# A nanobody against an MPN domain protein from Lysobacter gilvus

The target, an MPN domain-containing protein: MRSAPTIEVCWMPRGIQQDLEELARDWEPLEVGGVLAGYWNGQAAIVTDFVGPGNDAQHHRYTFVPDDEYHVDEIARLYRESNGATTYLGDWHTHPSGTARLSPLDKRTLRRIANAPEARCPDPLMVLFAGSGHRWGTQVFTLGATRSLLPRSIVPVELRIF

The starting nanobody (VHH), numbered sequentially along its chain: EVQLVESGGGLVQPGGSLRLSCAASGVTYSTYAMGWFRQAPGKGREFVATHIDQKKGDRTNYADSVKGRFTISRDNAGNSVYLQMNSLRAEDTAVYYCLFLLINRDRSIRFAFYWGQGTQVTVSS

The site centres on a target helix running from Asp68 to Arg80, with acidic residues at one end and a largely nonpolar stretch around Val72, Ile75, Ala76 and Tyr79. Beside it lie the strand residues Tyr88 and Asp91 and a loop spanning Arg112 to Cys121. The binder's CDR2 meets the acidic end, its framework covers the other, and CDR3 reaches across helix, strand and loop.

All structures and outcomes here come from prediction, and none from experiment. Each round mutates the incumbent, the best design so far, and is compared with it.

## CDR3 between the helix and the loop

Round 1 combines Ile52Lys, Arg59Asn and Phe111Ser, and the design ranks lower. In the incumbent, Ile52 grazes the target helix, Arg59 forms a salt bridge with target Asp73, and Phe111 lies against target His71, Val72, Ile75 and Tyr88. The variant has no reliable pose, so its contacts are unknown, and no single mutation can be blamed.

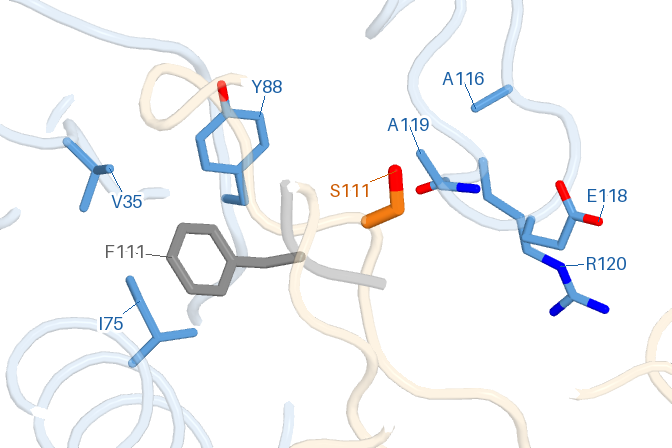
Phe111Ser on the earlier pose near target Ile75 and Tyr88, with the old side chain gray, the new one orange and target residues blue. Only one of the repeated predictions is pictured each time, with dashes for its possible hydrogen bonds; only those that persist from model to model count as bonds in the text.

Round 2 tries Phe111Val alone, and predicted binding is weaker, again without a dependable pose. Valine is nonpolar but much shorter, so it probably cannot span the helix and Tyr88 as the ring does, a loss this incumbent seems unable to absorb.

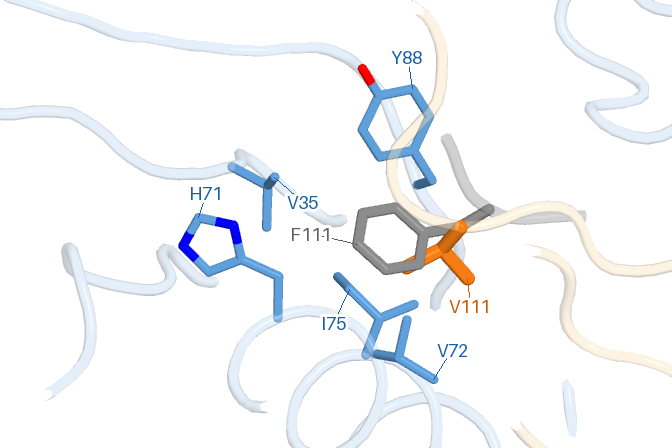
Phe111Val beside target His71, Val72, Ile75 and Tyr88.

In round 3, Phe111His is predicted to destabilize the complex, and the placement is uncertain. Histidine keeps a flat ring, but its polar nitrogens may be poorly satisfied against target Val72 and Ile75.

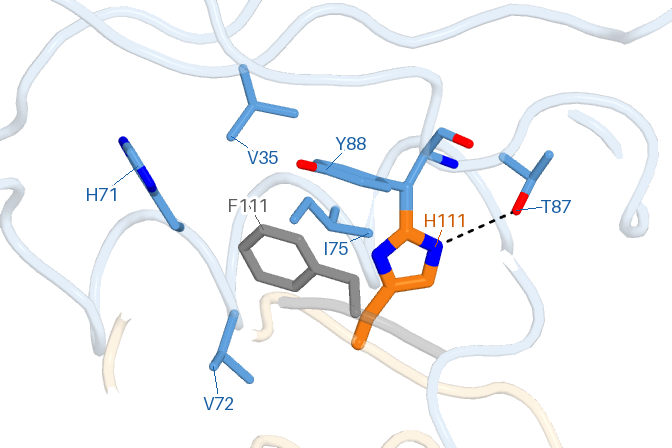
Phe111His among target His71, Val72, Ile75 and Tyr88.

With Ser108Thr in round 4, the modelled interface deteriorates. The serine touches target Arg112 and makes a backbone-to-backbone hydrogen bond with target Ile113. Threonine branches next to the backbone and might disturb that pairing, though no trustworthy pose shows this.

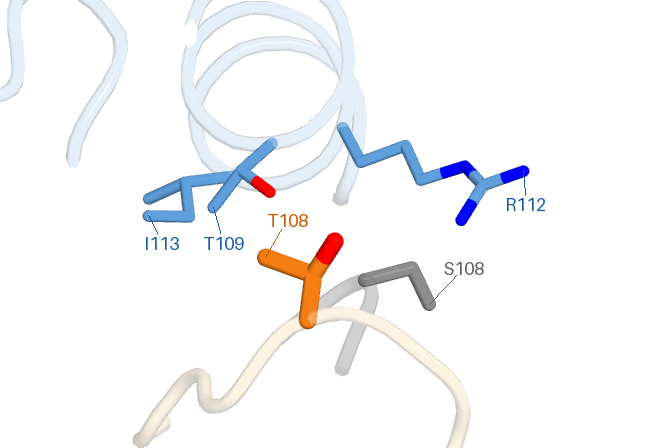
Ser108Thr on the earlier pose, near target Thr109, Arg112 and Ile113.

## The helix face

Round 5 tests Arg59Asn by itself, and it ranks lower, with no settled pose. Asparagine has neither the charge nor the reach of arginine, so losing the salt bridge to target Asp73 is the likely cost.

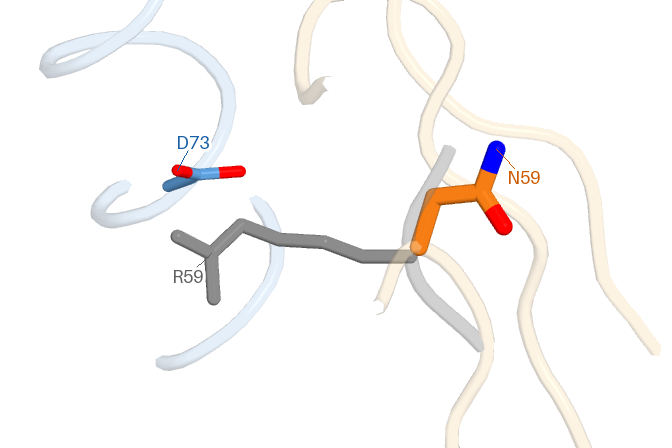
Arg59Asn on the earlier pose, with target Asp73.

Round 6 introduces Gln54Pro, and predicted binding weakens. The glutamine rests on target Glu69 and hydrogen-bonds to Asp73. The variant cannot be placed confidently, but proline offers no hydrogen-bond donor and may also bend CDR2.

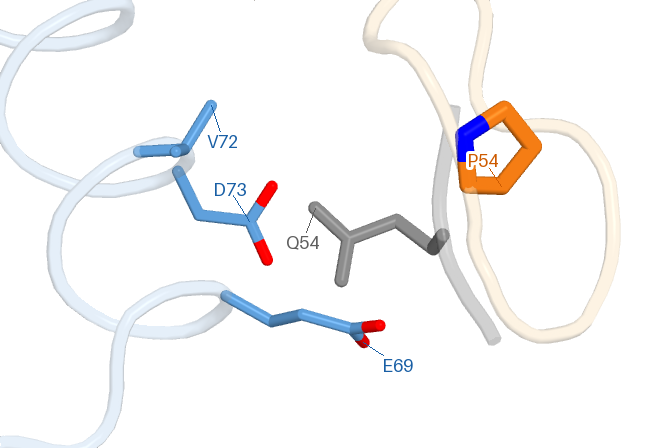
Gln54Pro on the earlier pose, near target Glu69, Val72 and Asp73.

Leu101Arg, in round 7, is predicted to destabilize the complex. The leucine sits against target Ala76, on the nonpolar stretch of the helix. A long, charged side chain plausibly suits that surface badly, although its position remains unresolved.

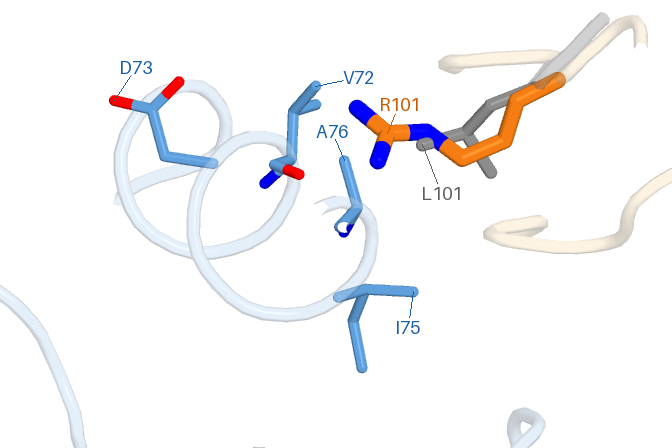
Leu101Arg near target Val72, Asp73, Ile75 and Ala76.

Round 8 brings together Gln54Asn, Asp106Tyr and Phe111Trp, and the result ranks lower. It shortens the amide that reaches target Asp73, replaces an acid lightly touching target Arg112, and enlarges the ring facing target Ile75 and Tyr88. With no credible pose, these effects cannot be separated.

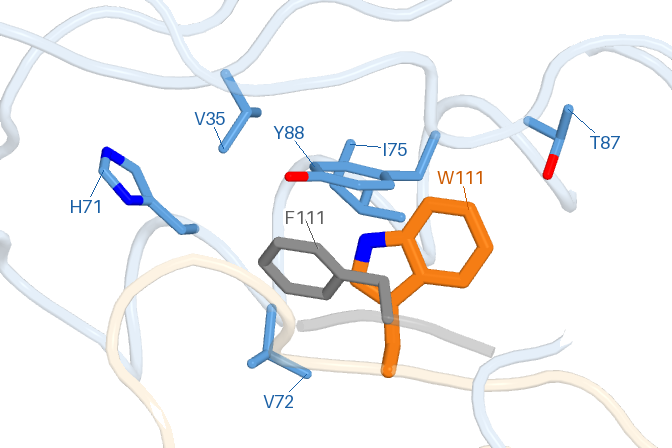
Phe111Trp beside target His71, Val72, Ile75 and Tyr88.

In round 9, Ile52Val makes predicted binding weaker and leaves the pose in doubt. The isoleucine only brushes target Val72, Asp73 and Ala76, so its contacts do little to explain why one carbon should matter.

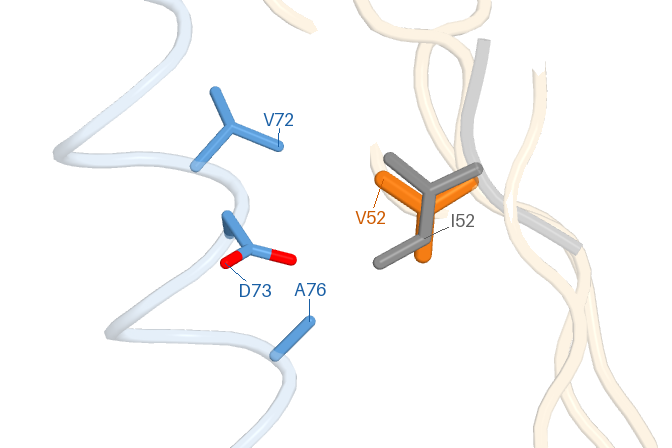
Ile52Val near target Val72, Asp73 and Ala76.

## CDR3 along the target loop

Round 10 makes Ile109Leu, and the modelled interface deteriorates, with no convincing placement. The isoleucine lies on target Ala116 and Ala119. Leucine has the same size and similar hydrophobicity, which suggests that shape or backbone preference matters here.

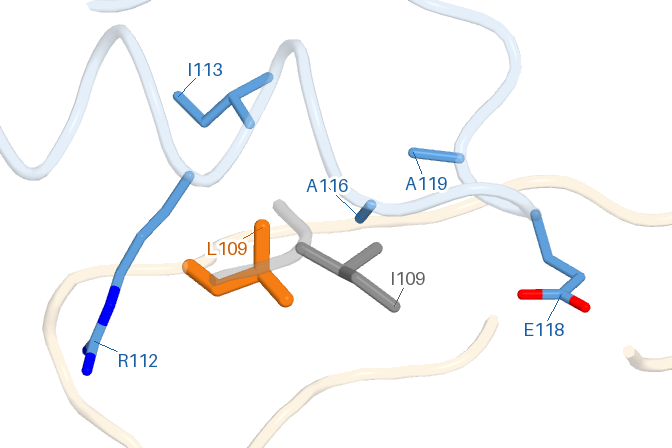
Ile109Leu near target Ile113, Ala116, Glu118 and Ala119.

Round 11 combines Arg105Ser, Ser108Phe and Ala112Phe, and predicted binding is stronger. Binder position 105 has no persistent target contact before or after. Phe108 gives up the serine's contacts with target Arg112 and Ile113 and lies on Thr109 instead, while Phe112 touches target Glu118 as well as Ala119. Elsewhere, binder Ile109 picks up target Asp68, and binder Leu101 leaves Ala76. The two rings may bury more surface as CDR3 resettles, but the credit belongs to the set. This design becomes the incumbent.

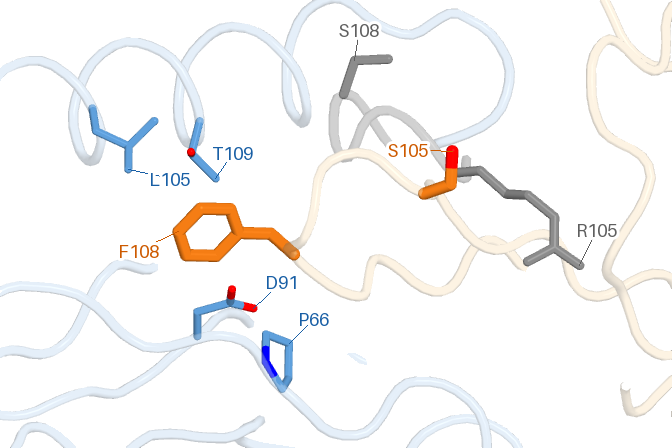
Ser108Phe and Arg105Ser, with the old binder laid onto the new pose, near target Pro66, Asp91, Leu105 and Thr109.

Round 12 repeats Phe111Val on this new background, and it ranks about the same. The ring's contacts with target His71, Val72, Ile75 and Tyr88 shrink to glancing ones with Tyr88 and Ala119, while binder Phe37 gains target Gly84. The contrast with round 2 suggests that the remodelled CDR3 depends less on this one ring. The incumbent keeps Phe111.

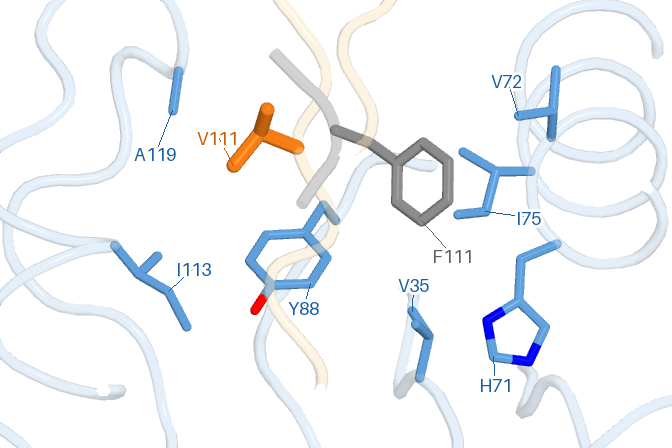
Phe111Val among target His71, Val72, Ile75, Tyr88 and Ala119.

## The edges of the helix and loop

In round 13, Ala33Val is predicted to stabilize the complex. The alanine in CDR1 has no lasting target contact, whereas valine just reaches target Val72 and Ala76. Binder Asp106 meanwhile loses its contact with target Arg112. Filling a small nonpolar gap may explain the gain, though the new contacts are light. Val33 is carried forward.

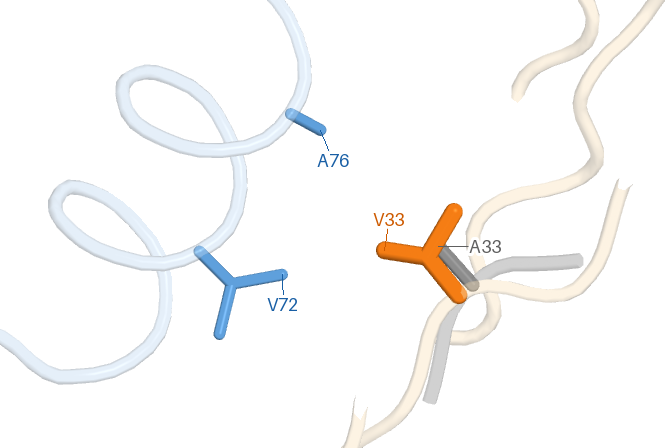
Ala33Val beside target Val72 and Ala76.

Round 14 tries Tyr114Ile, and predicted binding is essentially unchanged. The tyrosine lies against target Glu118 and Arg120, and isoleucine keeps only Arg120. The ring and its Glu118 contact therefore seem dispensable here, but without a gain the incumbent retains Tyr114.

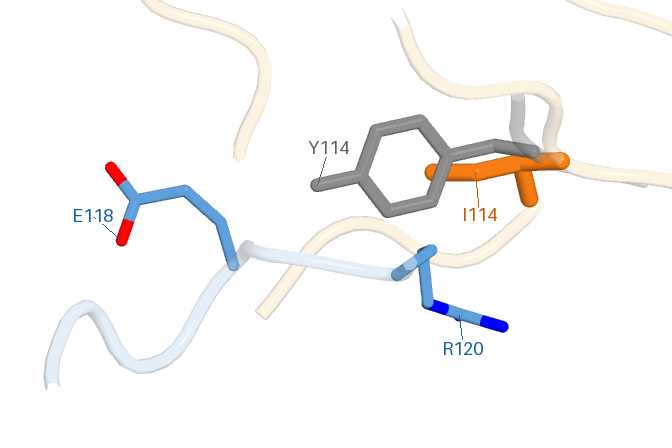
Tyr114Ile next to target Glu118 and Arg120.

Round 15 returns to Gln54Pro, and the design ranks far lower. The glutamine rests on target Glu69 and hydrogen-bonds to both its backbone and Asp73, whereas proline holds no steady contact. Binder Phe108 also loses target Thr109, hinting that the disturbance spreads beyond CDR2. Proline fares badly here on both backgrounds, so the glutamine stays.

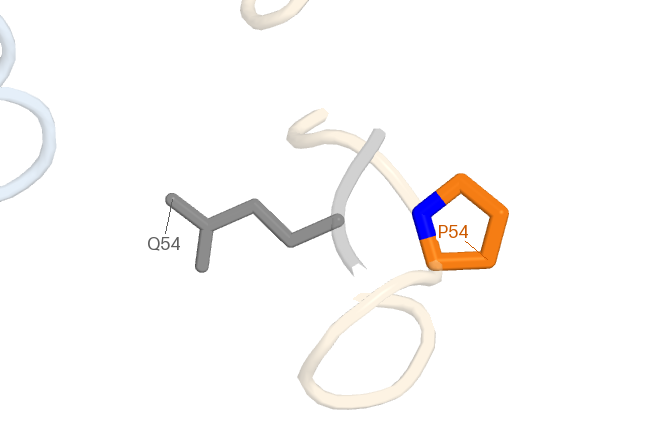
Gln54Pro, with the old binder laid onto the new pose and no target residue close enough to be drawn.

## CDR3 beside Tyr88

With Ile109Pro in round 16, the modelled interface improves. In this incumbent the isoleucine merely skims target Tyr88, while proline nestles against Tyr88, Cys121 and Pro124. Binder Leu101 gains target Val72 and Ile75, and binder Ser105 hydrogen-bonds to Asp68, although Gln54 loses its bond to Asp73. Proline restricts the backbone in a way leucine cannot, and may hold CDR3 in a shape that fits. The mutation is kept.

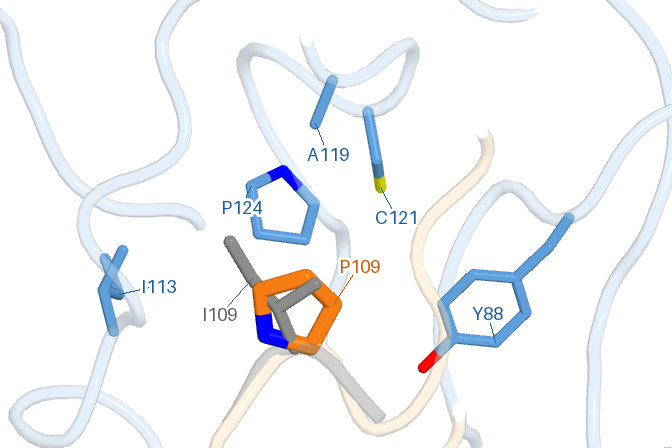
Ile109Pro beside target Tyr88, Cys121 and Pro124.

## What the target asks of a binder

The best design carries Ala33Val, Arg105Ser, Ser108Phe, Ile109Pro and Ala112Phe. It ranks far above the start, and its predicted interface is moderately confident.

Its sequence: EVQLVESGGGLVQPGGSLRLSCAASGVTYSTYVMGWFRQAPGKGREFVATHIDQKKGDRTNYADSVKGRFTISRDNAGNSVYLQMNSLRAEDTAVYYCLFLLINSDRFPRFFFYWGQGTQVTVSS

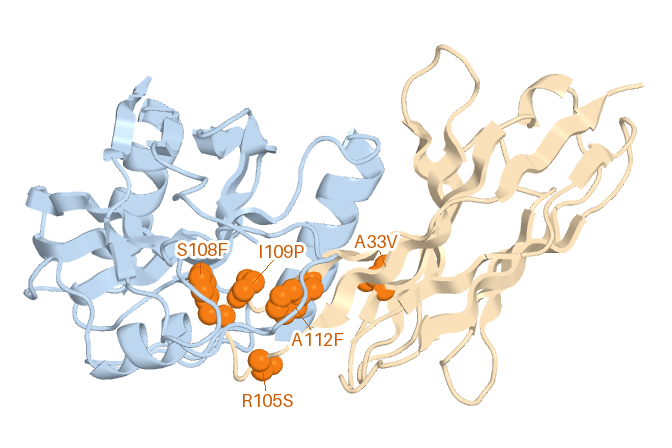
The whole final complex, with the target pale blue, the binder pale orange and side chains that differ from the start as orange spheres.

The predictions favor nonpolar cover for the target's Val72, Ile75 and Ala76, shared among binder Val33, Leu101 and Phe111. Further along the helix, binder Phe37, Leu99, Phe113 and Trp115 surround Tyr79, though no round tests them. The acidic end favors positive charge and hydrogen-bond donors: Arg59 paired with target Asp73, and Gln54 bonded to the backbone of Glu69. The untested binder Arg110 adds salt bridges to target Asp68 and Asp91.

In CDR3, the models prefer proline at 109, against target Tyr88, Cys121 and Pro124, and the combination of Ser105, Phe108 and Phe112. In the best design, Phe108 reaches a patch including target Leu110, Leu125 and Met126, and Phe112 covers target Ala114 and Ala119. Binder positions 111 and 114 tolerate valine and isoleucine, respectively, in designs that carry that combination.

Above all, the predictions argue against proline at binder position 54. On the starting background they also disfavor removing the charge at 59, adding one at 101, and putting histidine or valine at 111. Even Ile52Val, Ser108Thr and Ile109Leu rank lower there, so chemical similarity alone is a poor guide to what this site accepts.